Target, a bacterial aspartyl protease: MVILNRADQVLVERGYITEEQVRSLTLEDVLVDTGATTLCLPKEAIEQLGLKLLREVDVNTAMGVSTARIFQDAKISLLDREGTFECLELPGGKNALLGVIPLEALGIELDLQKQKLHVLPITSSDTYLTIL

Starting antibody, heavy-chain then light-chain variable domain, each numbered sequentially: VH: DVQLQESGPSLVKPSQTLSLTCSVTGDSITLGQWSWIRKFPGNRLEYMGYVIQGNKALYNPSLKSRISITRDTSKNQYYLDLNSVTTEDTATYYCANYSLDYWGQGTLVTVSA VL: DIVLTQSPATLSVTPGNSVSLSCRASQSVSFYLHWYQQKSHESPRLLIKYAKTLESGIPSRFRGRGRGTRFRLSINSVETEDFGMYFCQQDDDYLPTFGGGTKLEIK

Predicted complex (target, then binder):
Amino acid sequence: MVILNRADQVLVERGYITEEQVRSLTLEDVLVDTGATTLCLPKEAIEQLGLKLLREVDVNTAMGVSTARIFQDAKISLLDREGTFECLELPGGKNALLGVIPLEALGIELDLQKQKLHVLPITSSDTYLTIL
Amino acid sequence: DVQLQESGPSLVKPSQTLSLTCSVTGDSITLGQWSWIRKFPGNRLEYMGYVIQGNKALYNPSLKSRISITRDTSKNQYYLDLNSVTTEDTATYYCANYSLDYWGQGTLVTVSA
Amino acid sequence: DIVLTQSPATLSVTPGNSVSLSCRASQSVSFYLHWYQQKSHESPRLLIKYAKTLESGIPSRFRGRGRGTRFRLSINSVETEDFGMYFCQQDDDYLPTFGGGTKLEIK
Repeated sequence: MVILNRADQVLVERGYITEEQVRSLTLEDVLVDTGATTLCLPKEAIEQLGLKLLREVDVNTAMGVSTARIFQDAKISLLDREGTFECLELPGGKNALLGVIPLEALGIELDLQKQKLHVLPITSSDTYLTIL
Repeated sequence: DVQLQESGPSLVKPSQTLSLTCSVTGDSITLGQWSWIRKFPGNRLEYMGYVIQGNKALYNPSLKSRISITRDTSKNQYYLDLNSVTTEDTATYYCANYSLDYWGQGTLVTVSA
Repeated sequence: DIVLTQSPATLSVTPGNSVSLSCRASQSVSFYLHWYQQKSHESPRLLIKYAKTLESGIPSRFRGRGRGTRFRLSINSVETEDFGMYFCQQDDDYLPTFGGGTKLEIK
């Protein structure tokens, strides 16, 4: 899975930076978790991408109420599909989690029995990503 | 614990190149965005630029083409080179991560004839 | 460049009293404004991230507020370890900038 900073692409278009300066990250191991709602990234990945904070939210944990951070402008490329999503910062760990929202928006279906991802068909008359 | 430490000369002559090393311990620099900041006499702070994977860098336009920031992941270090220095480049130089929540202790560099 | 103007330049206070420091941006930075403390011969220490969020290990007597162009850092019941320089910093733009600082000193 390739992730890049979509806001950096706008800066290239405006002449502030070069295409080589677009911040990106390639992840080979991404956990698919239909129990998760969003894309989730470790702090170091968010820092390398230079993603901007969208909002902070309170979350209930076993240790009480804590703050989680949501970042914006993560452009994902996976299985020849792409989309831009917000992402939740993971407090620890080294893995990205791919939740329900990015899977549905990319038109990717999880086969739980075979542990495989299936790309839903797109015809020339339809755009799966525009049914929202 | 992530720790950053600057090293390099404390005195540089005008027109020479100022070269500093940031050594990072407690975590790898293979991911992340790694910065240089300087503090002038009179307490003015200036963000100088950063480096990320592949030696991709972004620099403060005020430093024009005088600045280069590079990294060596095998040594877990990143570097500042500032060309053609003048006495106006006298400052305390800091290395720091992207979020600016880990800073080195700083190194004073004096540019004097 | 986004200019951050801090005031006052110097603030004298007796320990136990409360203070408020100002940071004004030349254009909106939304909530992408952060506060640092720097004591003599030390590196900057992050106090508050994103205008209001207190960093781990920072005493609760510190409080940040503001959005857009006007921001404040408050310290309730100043303690002797609180004296030093305070800087605001923005990263809304691709180029981070810092305020000129406020020196907090004993009255």

Every structure and outcome below is computed: a prediction model's view of the interface, not a laboratory assay, decided how each variant fared.

## Heavy-chain Thr30, light-chain Phe31 and Asp92

The first variant combined heavy-chain Thr30 to Pro (CDR-H1), light-chain Phe31 to Leu (CDR-L1) and light-chain Asp92 to Gly (CDR-L3). In simulations of the complex with the target, it was predicted to bind far less favorably than the starting design, which remained the reference. Thr30 had made only slight contact with target Gln48, but Phe31 had packed against target Leu53, and Asp92 had held target Lys52 through a salt bridge and a backbone hydrogen bond. The model could not place the variant with confidence. Loss of the negative charge facing Lys52 may have contributed, though the three swaps cannot be separated.

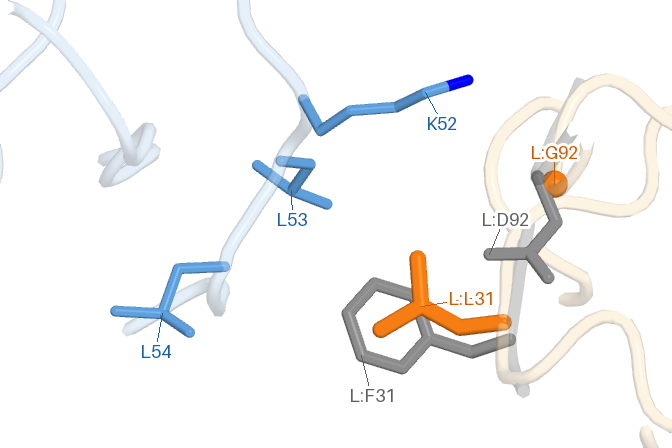
Light-chain Phe31 to Leu and Asp92 to Gly near target Lys52, Leu53 and Leu54, with old side chains in gray, new ones in orange and target residues in blue. Each close-up shows one of several predicted models, with close polar atoms joined by dashes; the discussion ignores those that don't recur across predictions.

## Heavy-chain Asp101 and light-chain Thr53

This variant paired heavy-chain Asp101 to Asn (CDR-H3) with light-chain Thr53 to Asn (CDR-L2). The predicted change in binding to the target had no clear direction, and the reference stood. Asp101 had formed a salt bridge with target Lys43 while sitting close to the like-charged Glu47; Asn101 made no steady contact. Asn53 kept the hydrogen bond to target Glu56. Elsewhere, light-chain Glu55 lost its salt bridge with target Arg69, while light-chain Tyr94 gained packing on target Ile17. Removing Asp101's charge probably gave up an attraction and a repulsion together, which would fit the level result.

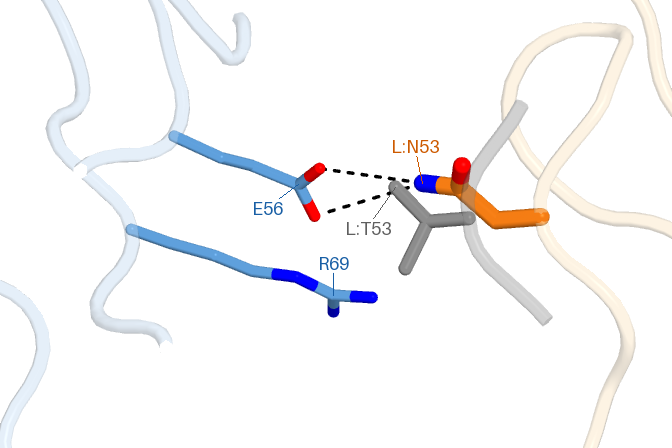
Light-chain Thr53 to Asn near target Glu56 and Arg69.

## Heavy-chain Gly32 and Lys56, light-chain Thr53

Three swaps came together here: heavy-chain Gly32 to Asp (CDR-H1), heavy-chain Lys56 to Asn (CDR-H2) and light-chain Thr53 to Val. They were predicted to make binding much weaker, so none was carried forward. In the reference, Gly32 gave a backbone hydrogen bond to target Gln48, Lys56 reached the backbone of target Val22, and Thr53 hydrogen-bonded to target Glu56. No reliable placement emerged for the variant. One plausible factor is Asp32, which brought negative charge toward a patch that already holds target Glu44 and Glu47.

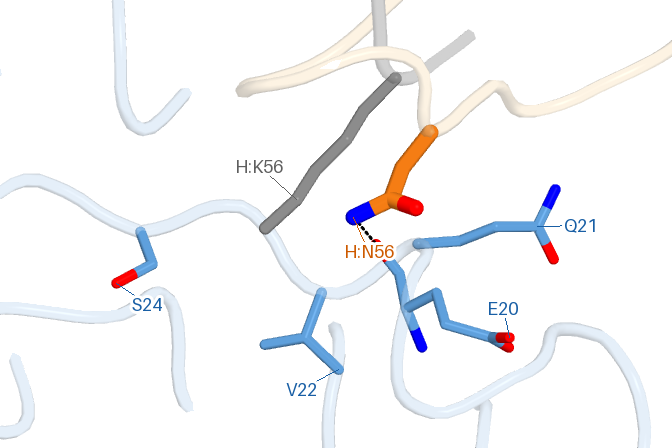
Heavy-chain Lys56 to Asn near target Glu20, Gln21, Val22 and Ser24.

## Heavy-chain Thr30 and Lys56

Heavy-chain Thr30 to Ser was joined by heavy-chain Lys56 to Asn. The pair was predicted to spare affinity for the target, leaving the reference unchanged. Asn56 hydrogen-bonded to the backbone of target Glu20 instead of Val22, and Ser30 made no steady contact. The antibody also shifted: contacts from heavy-chain Leu31 and Gly32 to target Glu44 and Gln48 were lost, while heavy-chain Gln33, Ile52 and Leu58 gained packing on target Arg23, Gln21 and Ile17, respectively. Asn is shorter than Lys but still polar, which may be why it found a substitute partner.

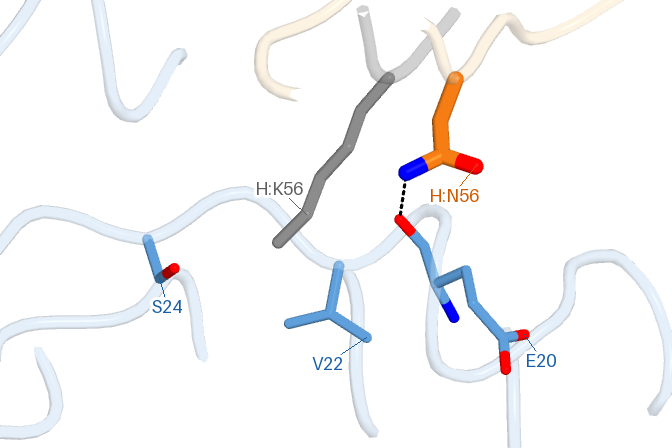
Heavy-chain Lys56 to Asn near target Glu20, Val22 and Ser24.

## Heavy-chain Gly32 and light-chain Glu55

This variant carried heavy-chain Gly32 to Phe and light-chain Glu55 to Asp (CDR-L2). In the model, the complex with the target formed less readily, and the reference held. Phe32 packed on target Glu44 and Glu47, but the backbone bond to Gln48 disappeared, as did heavy-chain Ser99's hydrogen bond to Glu47. Asp55 lost the salt bridge with target Arg69, a loss that had coincided with no penalty in an earlier variant. An aromatic ring set against two acidic residues was probably poor payment for the polar contacts given up.

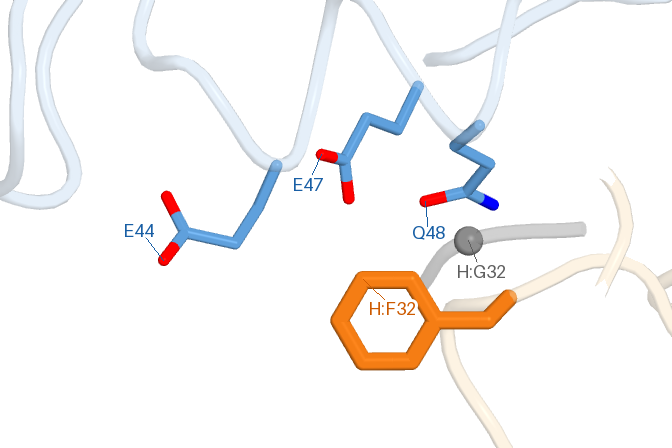
Heavy-chain Gly32 to Phe near target Glu44, Glu47 and Gln48.

## Heavy-chain Leu58

A single swap followed, heavy-chain Leu58 to Val at the end of CDR-H2. It was expected to be a wash, and the reference stayed as it was. Leu58 had only brushed target Gln21; Val58 packed against it. Exchanging one small greasy side chain for another at a lightly used position probably changed too little to matter.

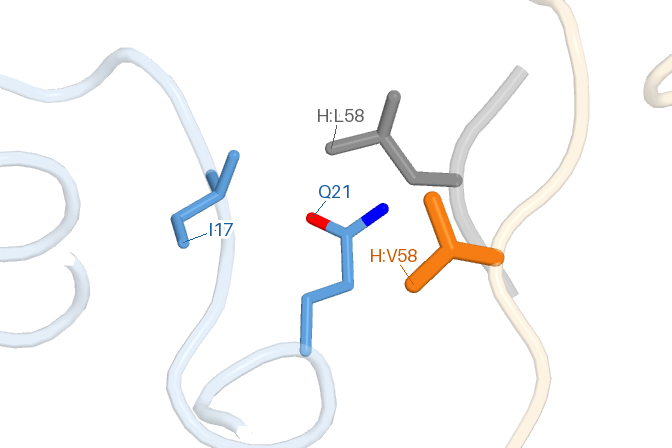
Heavy-chain Leu58 to Val near target Ile17 and Gln21.

## Heavy-chain Ile52 and Gly54

Two CDR-H2 swaps were made together: heavy-chain Ile52 to Tyr and Gly54 to Asp. In simulations of the complex with the target, this variant was predicted to bind more favorably than the reference, and it took the reference's place. Ile52 had packed on target Arg23; Tyr52 packed on Arg23 and Gln21, and its side chain hydrogen-bonded to the backbone of Gln21. Asp54 made no steady contact. The pose shifted as well, bringing heavy-chain Gln33 and Tyr98 onto Arg23 and Leu58 onto target Ile17. The broad aromatic ring beside Arg23 likely helped, although Asp54's share is unknown.

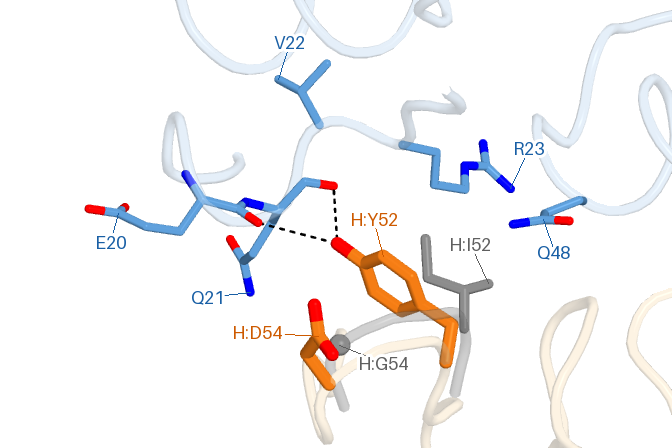
Heavy-chain Ile52 to Tyr and Gly54 to Asp near target Glu20, Gln21, Val22, Arg23 and Gln48.

## Heavy-chain Tyr98 and light-chain Tyr50

Onto the new reference went heavy-chain Tyr98 to Trp (CDR-H3) and light-chain Tyr50 to Ile (CDR-L2). The predicted direction for binding to the target was sharply downward, and both swaps were dropped. Tyr98 had hydrogen-bonded to target Arg23, and light-chain Tyr50 had packed on target Leu53. The variant's pose was too uncertain to show what replaced those contacts. Trp's extra bulk may have been hard to fit, but the loss of the light-chain ring could matter equally.

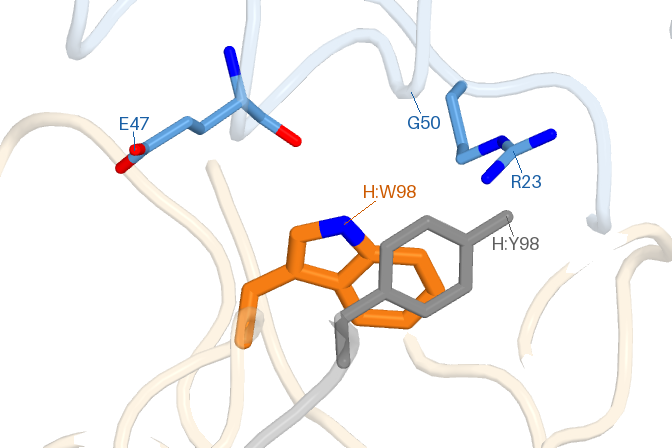
Heavy-chain Tyr98 to Trp near target Arg23, Glu47 and Gly50.

## Heavy-chain Leu58 again

Heavy-chain Leu58 to Val was made alone once more, now alongside Tyr52 and Asp54. It was predicted to make binding stronger, and Val58 joined the reference. In this pose Leu58 already packed on target Ile17; Val58 kept that contact and added Gln21. The compact, branched side chain probably suited this greasy contact better, in a setting that the starting pose had not offered.

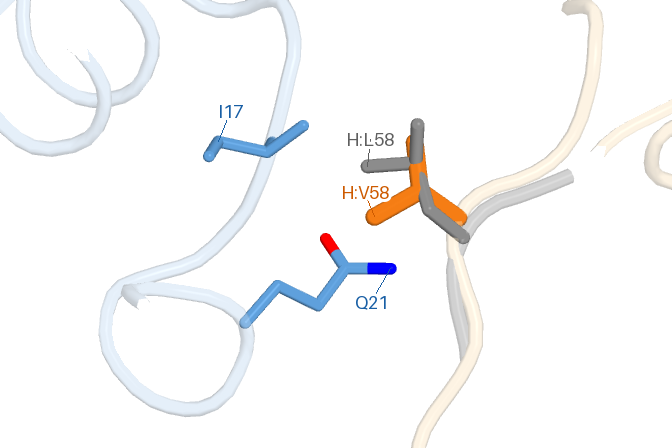
Heavy-chain Leu58 to Val near target Ile17 and Gln21.

## Light-chain Tyr94

This variant had one swap, light-chain Tyr94 to Val in CDR-L3. It was predicted to compromise affinity for the target severely, and Tyr94 was retained. Tyr94 had packed on target Leu11 and Tyr16, and without it the model found no dependable pose. Val is much smaller and has no ring, so it probably could not cover that greasy, aromatic surface. With nothing else changed, the predicted loss belongs to this position.

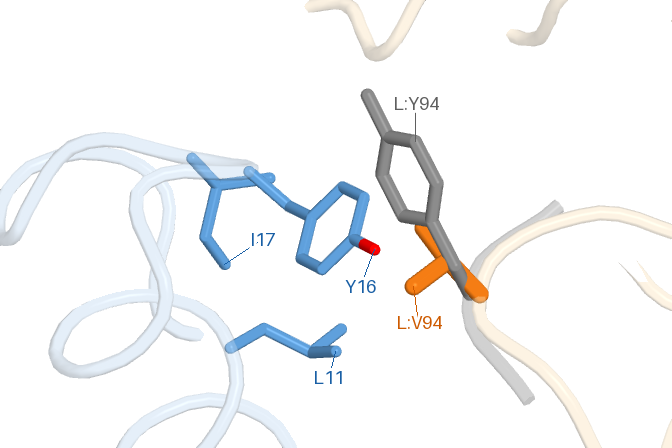
Light-chain Tyr94 to Val near target Leu11, Tyr16 and Ile17.

## Heavy-chain Tyr50 and light-chain Tyr32

Two tyrosines became arginines: heavy-chain Tyr50 (CDR-H2) and light-chain Tyr32 (CDR-L1). In the model, the complex with the target formed far less readily, and the reference was kept. Heavy-chain Tyr50 had touched target Arg23 only lightly, whereas light-chain Tyr32 had packed on target Lys52 and hydrogen-bonded to Gln72 and the backbone of Leu53. The new pose was unreliable. Each swap put positive charge near a positively charged target residue, so repulsion is a reasonable inference.

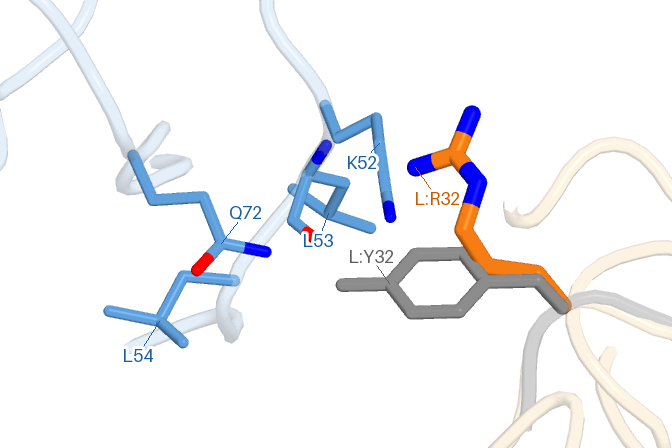
Light-chain Tyr32 to Arg, laid onto the earlier design's pose, near target Lys52, Leu53, Leu54 and Gln72.

## Heavy-chain Tyr52 and Ser99, light-chain Asp93

This variant combined heavy-chain Tyr52 to Phe, heavy-chain Ser99 to Arg (CDR-H3) and light-chain Asp93 to Glu (CDR-L3). It was likely an improvement, by the model's reckoning, and all three swaps entered the reference. Phe52 gave up the hydrogen bond to target Gln21's backbone but packed on Gln21 and Arg23. Ser99 had made no steady contact; Arg99 hydrogen-bonded to the backbone of target Leu51. Glu93 preserved the salt bridge with target Arg14, and heavy-chain Lys56 gained packing on target Glu20. Arg99's long polar side chain may have helped by reaching a new partner, but the gain cannot be assigned to it alone.

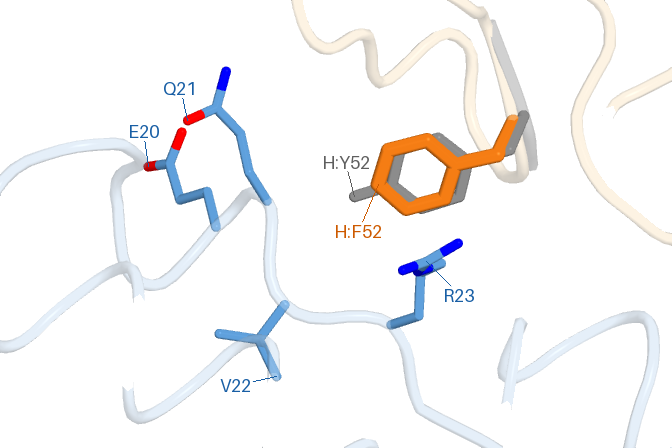
Heavy-chain Tyr52 to Phe near target Glu20, Gln21, Val22 and Arg23.

## Heavy-chain Leu31 and Arg99, light-chain Tyr94

The swaps here were heavy-chain Leu31 to Phe (CDR-H1), heavy-chain Arg99 to Ala and light-chain Tyr94 to Leu. The variant was predicted to bind the target far less favorably than the reference, which did not change. Phe31 still packed on target Glu44, and Leu94 still packed on target Leu11 and Tyr16. Ala99 lost the bond to Leu51's backbone, having no polar side chain to make it. That may account for part of the drop; the contacts leave its size unexplained.

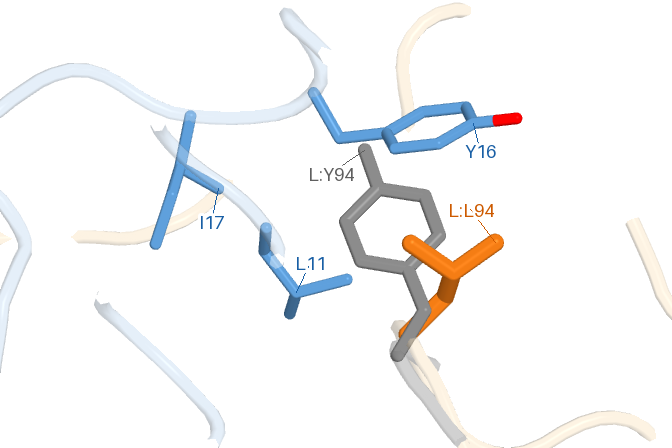
Light-chain Tyr94 to Leu near target Leu11, Tyr16 and Ile17.

## Heavy-chain Leu31 and Tyr98, light-chain Tyr32

This variant brought together heavy-chain Leu31 to Ile, heavy-chain Tyr98 to Pro and light-chain Tyr32 to His. Predicted binding to the target moved neither up nor down, and the reference stood. Ile31 kept its packing on target Glu44. Pro98 lost the hydrogen bond to target Arg23, while His32 kept its contacts with Lys52 and the Leu53 backbone but lost Gln72. Heavy-chain Arg99 left Leu51 for a salt bridge with target Glu47, despite lying near the like-charged Lys43. That new charge pairing may have offset the losses.

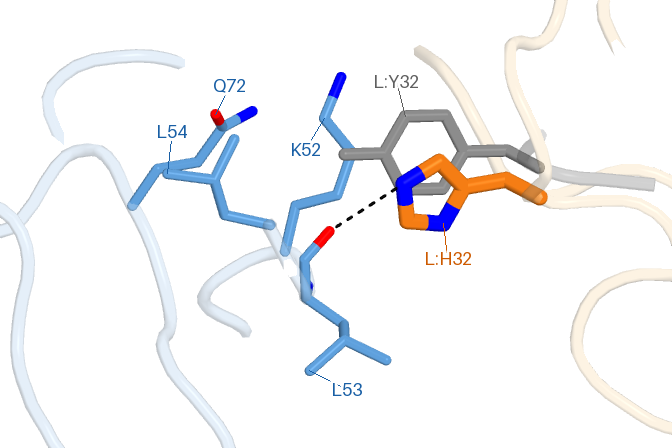
Light-chain Tyr32 to His near target Lys52, Leu53, Leu54 and Gln72.

## Heavy-chain Tyr50 and Ala57

Two CDR-H2 swaps were paired: heavy-chain Tyr50 to Phe and Ala57 to Pro. They were predicted to make binding much weaker, and neither was kept. Phe50 still only grazed target Arg23, and Pro57 was still modelled with the backbone hydrogen bond to target Gln21. The losses lay next door: heavy-chain Lys56 let go of target Glu20, and Gln53 moved from Gln48 to the backbone of Ser24. Proline's rigidity may have disturbed the loop, though these contacts do not fully explain so large a drop.

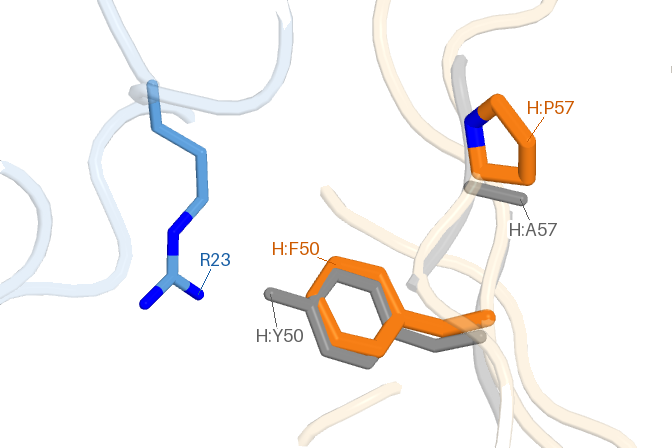
Heavy-chain Ala57 to Pro and Tyr50 to Phe near target Arg23.

## The best design

The overall best was the reference set by the Phe52, Arg99 and Glu93 variant. It differed from the start by heavy-chain Ile52 to Phe, Gly54 to Asp, Leu58 to Val and Ser99 to Arg, and light-chain Asp93 to Glu, and its predicted binding was far better.

Final design: VH: DVQLQESGPSLVKPSQTLSLTCSVTGDSITLGQWSWIRKFPGNRLEYMGYVFQDNKAVYNPSLKSRISITRDTSKNQYYLDLNSVTTEDTATYYCANYRLDYWGQGTLVTVSA VL: DIVLTQSPATLSVTPGNSVSLSCRASQSVSFYLHWYQQKSHESPRLLIKYAKTLESGIPSRFRGRGRGTRFRLSINSVETEDFGMYFCQQDDEYLPTFGGGTKLEIK

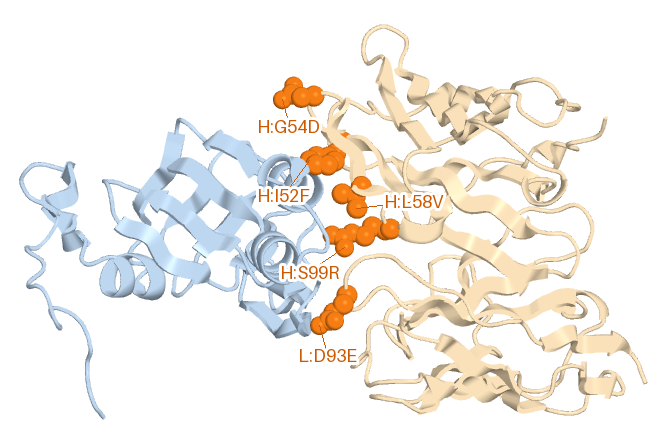
The whole final complex, with the target in pale blue, the binder in pale orange and the side chains that differ from the start as orange spheres.

## What this target wants from a binder

The predictions favor an aromatic residue at heavy-chain 52, over target Gln21 and Arg23, though both aromatic swaps there came with others. They also favor a compact greasy residue at heavy-chain 58, against target Ile17 and Gln21, but the value of Val58 depended on the surrounding pose. Light-chain Tyr94 is the clearest anchor: Val alone was costly, and Leu appeared in another poor variant.

Charge should complement the target. Light-chain acids at 92 and 93 face target Lys52 and Arg14, and heavy-chain Arg99 can serve Leu51's backbone or Glu47. Light-chain 32 tolerated His in one combination, while Arg there, near Lys52, came with a large predicted loss. Heavy-chain Lys56 suits the Glu20 edge, though Asn was also tolerated once.

The predictions advise against adding acid or bulk at heavy-chain Gly32, near target Glu44 and Glu47, and against proline at heavy-chain 57, with the caveat that these swaps were tried only in company. Heavy-chain 31 and 98 may be more forgiving: Ile and Pro there, together, sat in a variant that held level, although Phe at 31 and Trp at 98 each appeared in a poor one.